The target is a DUF3244 domain-containing protein from Prevotella sp. P3-122. Its site combines a largely hydrophobic patch of strands, edged by acidic residues, with neighbouring loops.

Target sequence: MDIYLHFDRTFTELGGVVRTPPAPISVTQSDHVFTFAEYLAGETIEVVSDDTIVYTSIIGEDGTVVVPDDLTGDFTLVLYVGDKMYSAEVEL

Starting nanobody: QVQLQESGGGLVQAGGSLRLSCAASGTISVFNPMGWYRQAPGKQREWVAGIAYNGRAYYADFVKGRFTISRDNAKNTVFLQMNSLKPEDTAVYYCNRIPTASEADLGPWGKGTQVTVSS

This is the structural model for those sequences.
């Protein structure tokens, strides 16, 4: 299943509406396995429930992140790329 | 409603140091990363530094390693350690969250804390 991480914010800019936001980042989800493009290897992801980080990992060299099987339900997946933050709601 | 209270400003000679504090009455969370901003008289407010909930820190180019942002999530507090201060750093310093791409205005703002650097 393809999901899209939408641009949330840039940390290094003054606030306000971004006129030309970066495109969403496509991720393939299969069960608890998320597959990112390989250029994102080494970037940080977080799985968030009710504003709490419940899991964090580094994207593998093959573009994969495996989330623990005991995390079930609705979460927010957060990705940090440089000074940018992306997010999407996901079901595990 | 989040309330913001800045403190720690003052008068210091060039080359000196100050440590600013920001007490937030609301919850600091993954979705409410925090930053420091400043406004000199007659100038637009500008971003100085930002910090994600996980501690990733970001700085404006003019900082050039002189400032360090940090946070204590348990106390809902954010700090700005300012070293090697220059007269150009004279401004009122404010804390606030880092706005999302869709937010037009961060209001409300706190009163800020005045930093004055004399030569």

Numbering runs sequentially along each chain, without an antibody scheme. Initially, the binder's CDR1 lies over target Val48, Ile53, Val78 and Met85, CDR2 reaches target Phe11, Glu46 and Tyr80, and CDR3 follows the target's stretch from Phe7 to Val18. All structures and effects on binding here are computed predictions, not laboratory measurements.

Each candidate carries substitutions in the template, the best binder so far.

What happens with tyrosine in place of Val30 and histidine in place of Thr100?

Prediction: The candidate ranks better and becomes the template. In CDR1, valine touches target Val48 and Ile53. Tyrosine also reaches target Val78 and Met85 and hydrogen-bonds to Glu46, Tyr80 and, through its backbone, Asp51. A ring with a polar tip plausibly suits this hydrophobic patch with its polar rim. In CDR3, His100 rests against target Asp8 and Arg9, which threonine only grazes. Some contacts elsewhere disappear, and either substitution could supply the gain.

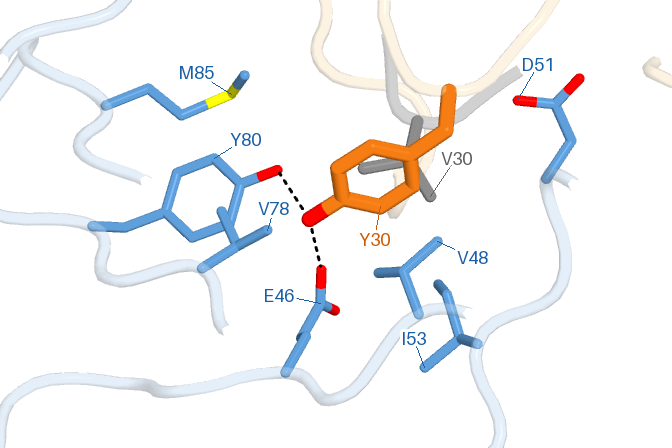
Tyrosine (orange) in place of Val30 (gray), with target residues in blue, including Glu46, Val48 and Tyr80. The close-ups each come from a single predicted structure, whose polar contacts are dashed; the text goes by what most predictions agree on, which may be fewer bonds.

How does the binder fare with phenylalanine in place of Tyr30 and glutamate in place of Tyr58?

Prediction: It ranks far worse, with no reliable placement on the target. Phenylalanine lacks the hydroxyl that bonds to target Glu46 and Tyr80. In CDR2, glutamate removes a ring from target Phe11 and may be repelled by nearby Asp83.

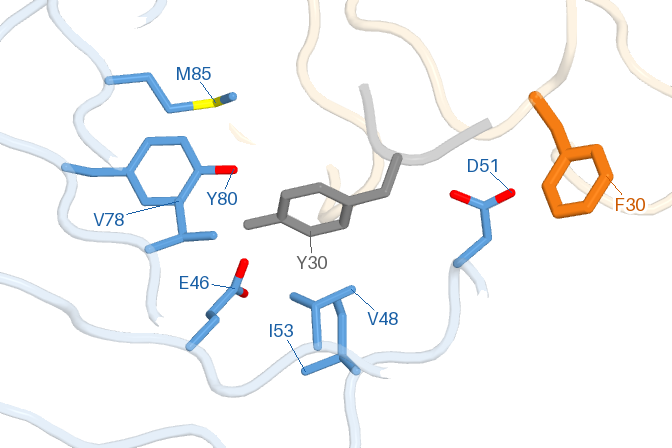
Phenylalanine in place of Tyr30, overlaid on the template's pose near target Glu46 and Tyr80.

What follows from arginine in place of Tyr30 and glycine in place of Pro99?

Prediction: Predicted affinity is much lower, and the binding geometry is uncertain. Arginine could pair with target Glu46, but would bring charge onto the hydrophobic patch. Glycine gives up the ring touching target Gly15 and may loosen CDR3.

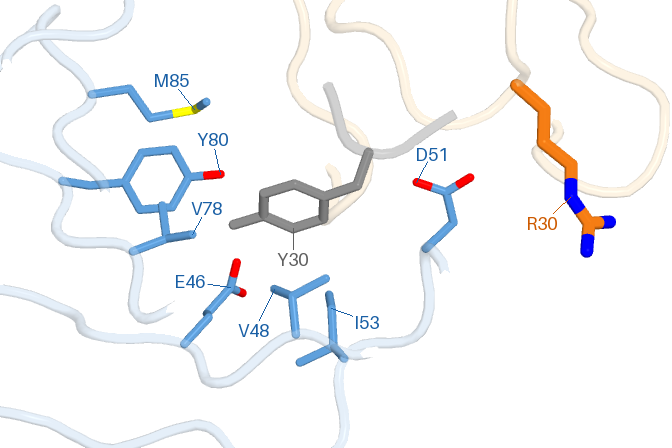
Arginine in place of Tyr30, overlaid on the template's pose near target Glu46, Val48 and Val78.

What is the effect of leucine in place of Phe31 and threonine in place of His100?

Prediction: The predicted effect is strongly negative. Leucine keeps Phe31's contact with target Thr76 but loses Val78, Met85 and the backbone hydrogen bond to Arg9, suggesting that it fills this space poorly. Threonine again only skims target Asp8 and Arg9, and binder Tyr30 loses its backbone bond to target Asp51.

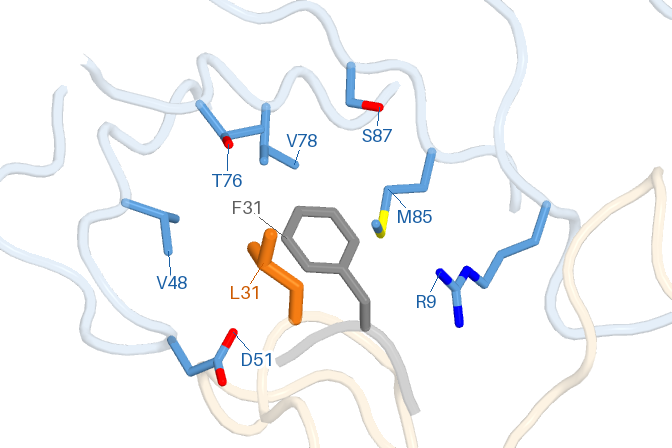
Leucine in place of Phe31, with target Arg9, Thr76, Val78 and Met85.

How about glutamate in place of Pro33 and tyrosine in place of Ala104?

Prediction: This candidate ranks far worse and yields no dependable complex. Pro33 sits against target Arg9 and Phe11, so glutamate may sacrifice a snug nonpolar fit despite complementing the arginine's charge. Ala104 bonds to target Gly16 backbone to backbone, which says little about tyrosine's effect.

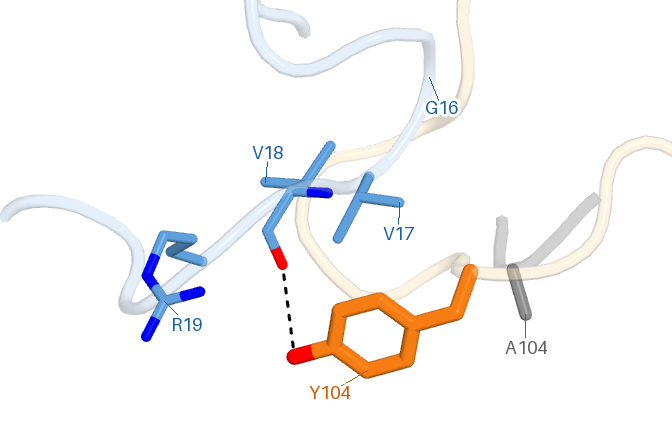
Tyrosine in place of Ala104, with target Gly16, Val17, Val18 and Arg19.

Where does a candidate with histidine in place of Tyr30 and glycine in place of Ile98 rank?

Prediction: Far worse than the template, and its position is unresolved. The shorter histidine may not span the patch to target Glu46 and Tyr80. Glycine could keep Ile98's backbone bond to target Arg9, but has no side chain to cover Arg9 and Phe11.

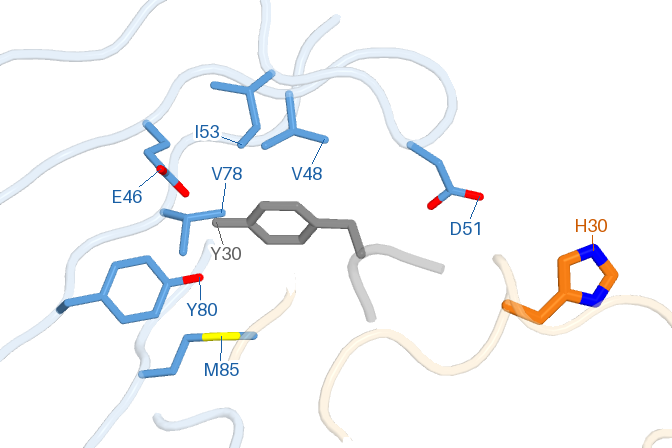
Histidine in place of Tyr30, overlaid on the template's pose near target Glu46 and Tyr80.

What comes of glycine in place of Ser29 and leucine in place of Pro99?

Prediction: The candidate is predicted to bind more tightly, and both substitutions enter the template. Local contacts hardly change: position 29 still only brushes target Asp51, and position 99 still lies against target Gly15. Binder His100, however, gains a hydrogen bond to target Asp8. Releasing proline's constraint may let CDR3 settle, although the glycine could also contribute.

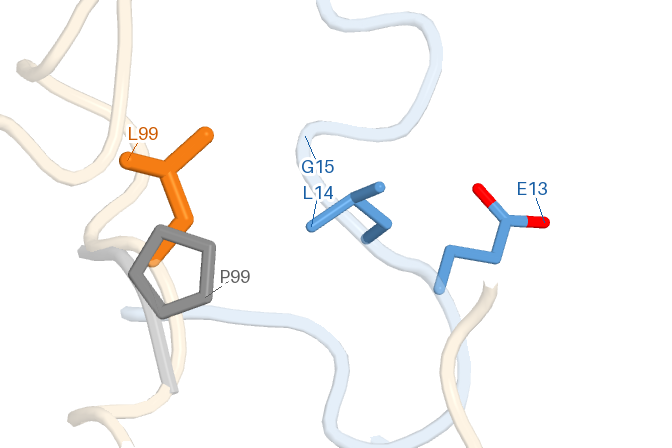
Leucine in place of Pro99, with target Glu13, Leu14 and Gly15.

What happens with valine in place of Ile51 and histidine in place of Asn54?

Prediction: This CDR2 pair is expected to hurt. Binder position 51 remains marginal to target Phe11. Histidine preserves asparagine's hydrogen bond to target Glu46 and adds contact with Tyr80, while binder Arg56 loses its own contact there. That exchange does not clearly explain the decline.

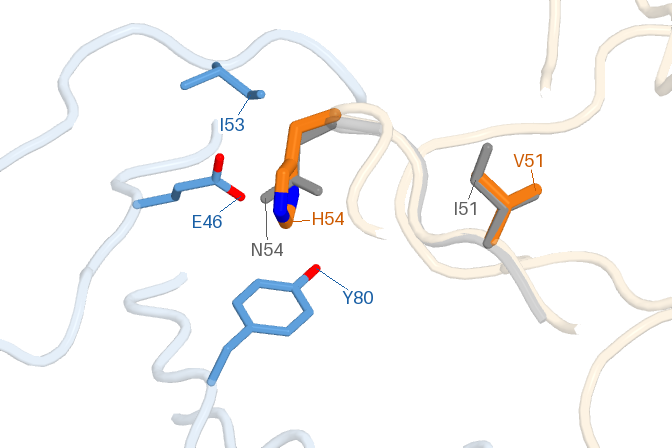
Histidine in place of Asn54 and valine in place of Ile51, with target Glu46, Ile53 and Tyr80.

How does the binder respond to glutamate in place of Phe31 and leucine in place of Arg56?

Prediction: It is predicted to bind much more weakly, and no trustworthy arrangement emerges. A carboxylate is probably a poor replacement for the ring against target Val78 and Met85. Leucine also shortens the side chain that leans on target Tyr80.

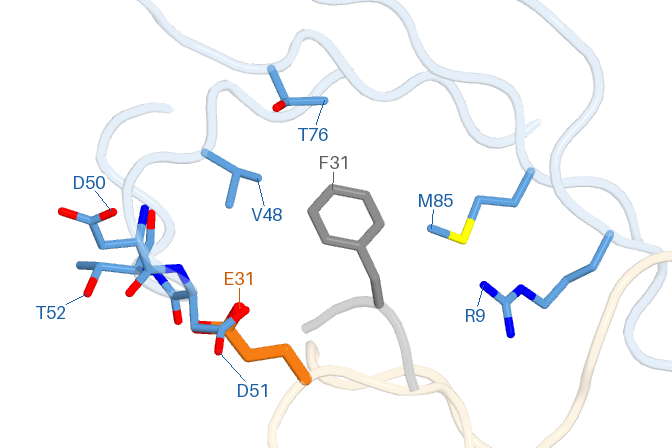
Glutamate in place of Phe31, overlaid on the template's pose near target Arg9, Thr76 and Met85.

What about isoleucine in place of both Tyr53 and Leu99?

Prediction: The candidate ranks far worse, with its docking left in doubt. Binder Tyr53 touches target Ile53 and hydrogen-bonds to the backbone of target Asp51, a bond isoleucine's side chain cannot make. At position 99, branching nearer the backbone might disturb the fit against target Gly15.

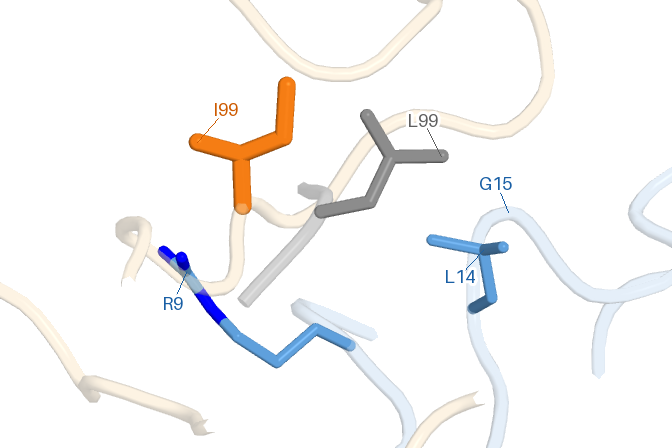
Isoleucine in place of Leu99, overlaid on the template's pose near target Arg9, Leu14 and Gly15.

What results from glycine in place of Tyr58 and tyrosine in place of Ala101?

Prediction: Predicted affinity is lower. Glycine surrenders the packing against target Phe11 and Asp83. Tyr101 keeps target Phe7 and adds Pro21, but loses alanine's backbone bond to Asp8. Although binder Arg56 gains contacts, CDR1 loses target Met85, binder Tyr37 loses target Leu14, and binder Arg97 approaches the like-charged target Arg9. These costs apparently outweigh the gains.

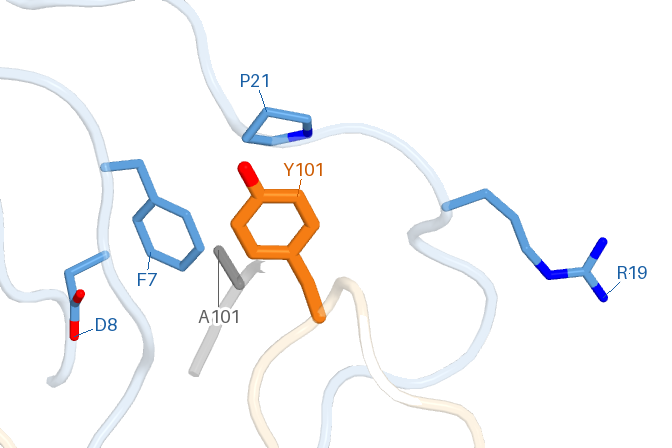
Tyrosine in place of Ala101, with target Phe7, Asp8 and Pro21.

How do tyrosine in place of Phe31 and phenylalanine in place of Leu106 fare?

Prediction: The predicted effect is negative. Tyr31 retains the backbone bond to target Arg9 and hydrogen-bonds to Thr76, but gives up the packing against Thr76, Val78 and Met85. Phe106 engages target Leu14 and Gly15 more than leucine does, while binder His100 loses its bond to target Asp8. New polar contacts may not repay lost hydrophobic cover.

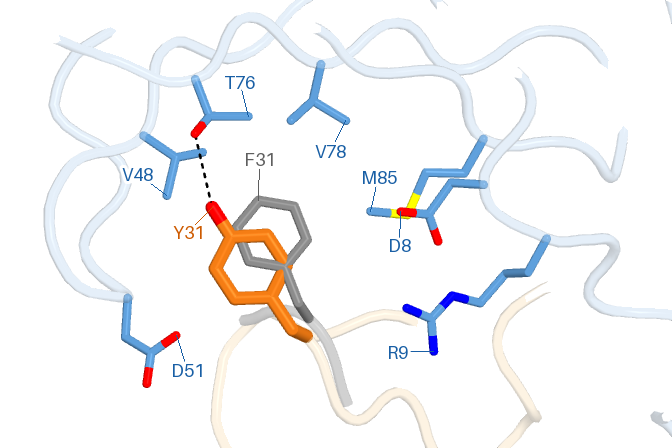
Tyrosine in place of Phe31, with target Arg9, Thr76, Val78 and Met85.

What is expected of leucine in place of Pro33 and tyrosine in place of Arg56?

Prediction: They are expected to hurt badly. Leucine keeps target Arg9 and Phe11 and reaches Met85, which binder Tyr30 no longer touches. Tyr56 keeps target Tyr80 and adds a hydrogen bond to Thr44. The contacts do not explain so large a drop; proline may be needed to shape CDR1.

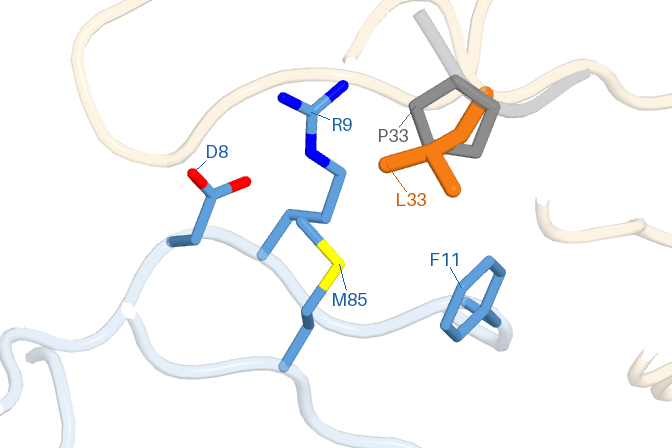
Leucine in place of Pro33, with target Arg9, Phe11 and Met85.

Where do isoleucine in place of Pro33 and methionine in place of Ala52 leave the binder?

Prediction: It ranks far worse and cannot be placed with confidence. Both original residues are compact and touch target Phe11, with Ala52 also meeting target Tyr80. Larger side chains may crowd this part of the interface.

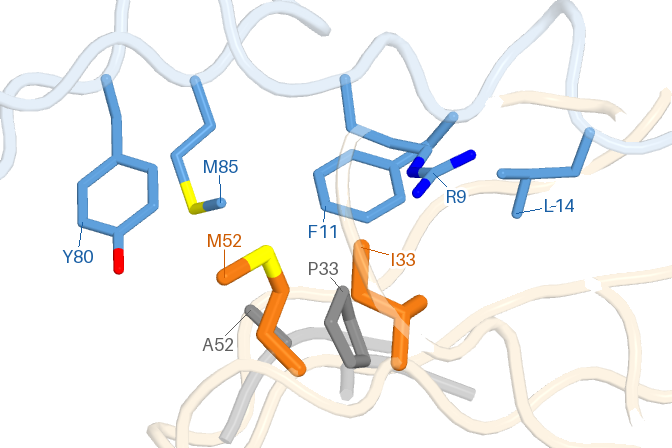
Methionine in place of Ala52 and isoleucine in place of Pro33, with target Arg9, Phe11 and Tyr80.

What follows from glycine in place of Arg56 and phenylalanine in place of Leu99?

Prediction: Predicted affinity is much lower. Glycine loses arginine's contact with target Tyr80, and position 99 shifts from target Gly15 to Leu14. Binder Leu106 gains contact with that loop, but the binder's Tyr30, Ala52 and His100 lose interactions with target Met85, Tyr80 and Asp8 respectively, suggesting a wider disturbance.

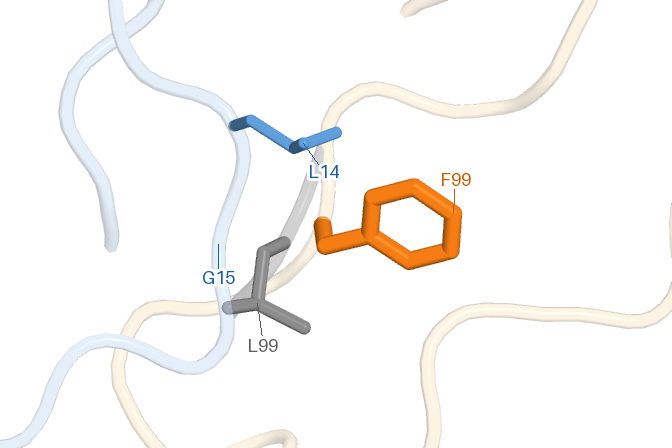
Phenylalanine in place of Leu99, with target Leu14 and Gly15.

How does a candidate with isoleucine in place of Tyr30 and phenylalanine in place of Tyr58 compare?

Prediction: It is predicted to bind far more weakly. Isoleucine still touches target Val48, Asp51 and Ile53, but loses tyrosine's hydrogen bonds and its reach to Val78 and Met85. Phe58 keeps target Phe11 and Asp83 and adds Thr12. Position 30 is thus the likelier cause, though it is not tested alone.

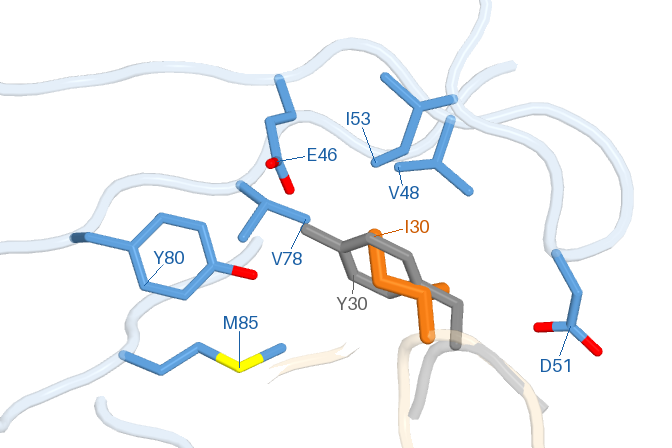
Isoleucine in place of Tyr30, with target Glu46, Val48, Asp51 and Ile53.

What is the effect of methionine in place of Gly29 and histidine in place of Tyr58?

Prediction: The predicted effect is strongly negative, with no convincing bound structure. Gly29 scarcely meets target Asp51, so any cost there may involve bulk or loop shape. Histidine, smaller and more polar than tyrosine, may cover target Phe11 less well.

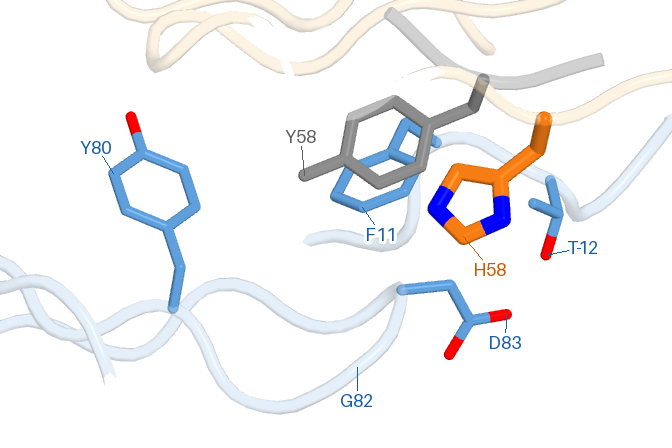
Histidine in place of Tyr58, with target Phe11, Thr12 and Asp83.

The best design carries glycine in place of Ser29, tyrosine in place of Val30, leucine in place of Pro99 and histidine in place of Thr100. It ranks far better than the starting nanobody, and its interface is predicted with confidence.

Final sequence: QVQLQESGGGLVQAGGSLRLSCAASGTIGYFNPMGWYRQAPGKQREWVAGIAYNGRAYYADFVKGRFTISRDNAKNTVFLQMNSLKPEDTAVYYCNRILHASEADLGPWGKGTQVTVSS

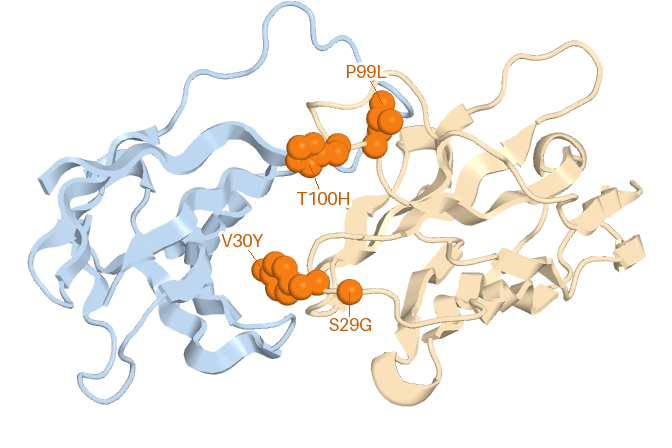
The whole final complex, with the target pale blue, the binder pale orange and side chains that differ from the start as orange spheres.

For this target, the predictions favor neighbouring aromatic residues in CDR1. Binder Tyr30 covers the hydrophobic strands while hydrogen-bonding to target Glu46 and Tyr80, and binder Phe31 supplies a nonpolar ring against target Thr76, Val78 and Met85. Around target Phe11 and Tyr80, they favor the binder's compact Pro33 and Ala52, long Arg56 and aromatic Tyr58, with its Tyr53 and Asn54 bonding to the acidic rim. In CDR3, binder Ile98, His100 and Ala101 hold the target's Phe7 to Arg9 strand through packing and hydrogen bonds, while binder Leu99 meets target Gly15. The framework's aromatic Tyr37, Trp47 and Trp109 cover the target loop from Phe11 to Leu14.

Because substitutions come in pairs, these individual preferences remain inferences. The predictions disfavor candidates that put charge on the hydrophobic patch, replace either CDR1 ring, enlarge binder positions 33 or 52, or strip contacting side chains down to glycine. Added contacts do not appear to help when they displace the existing fit.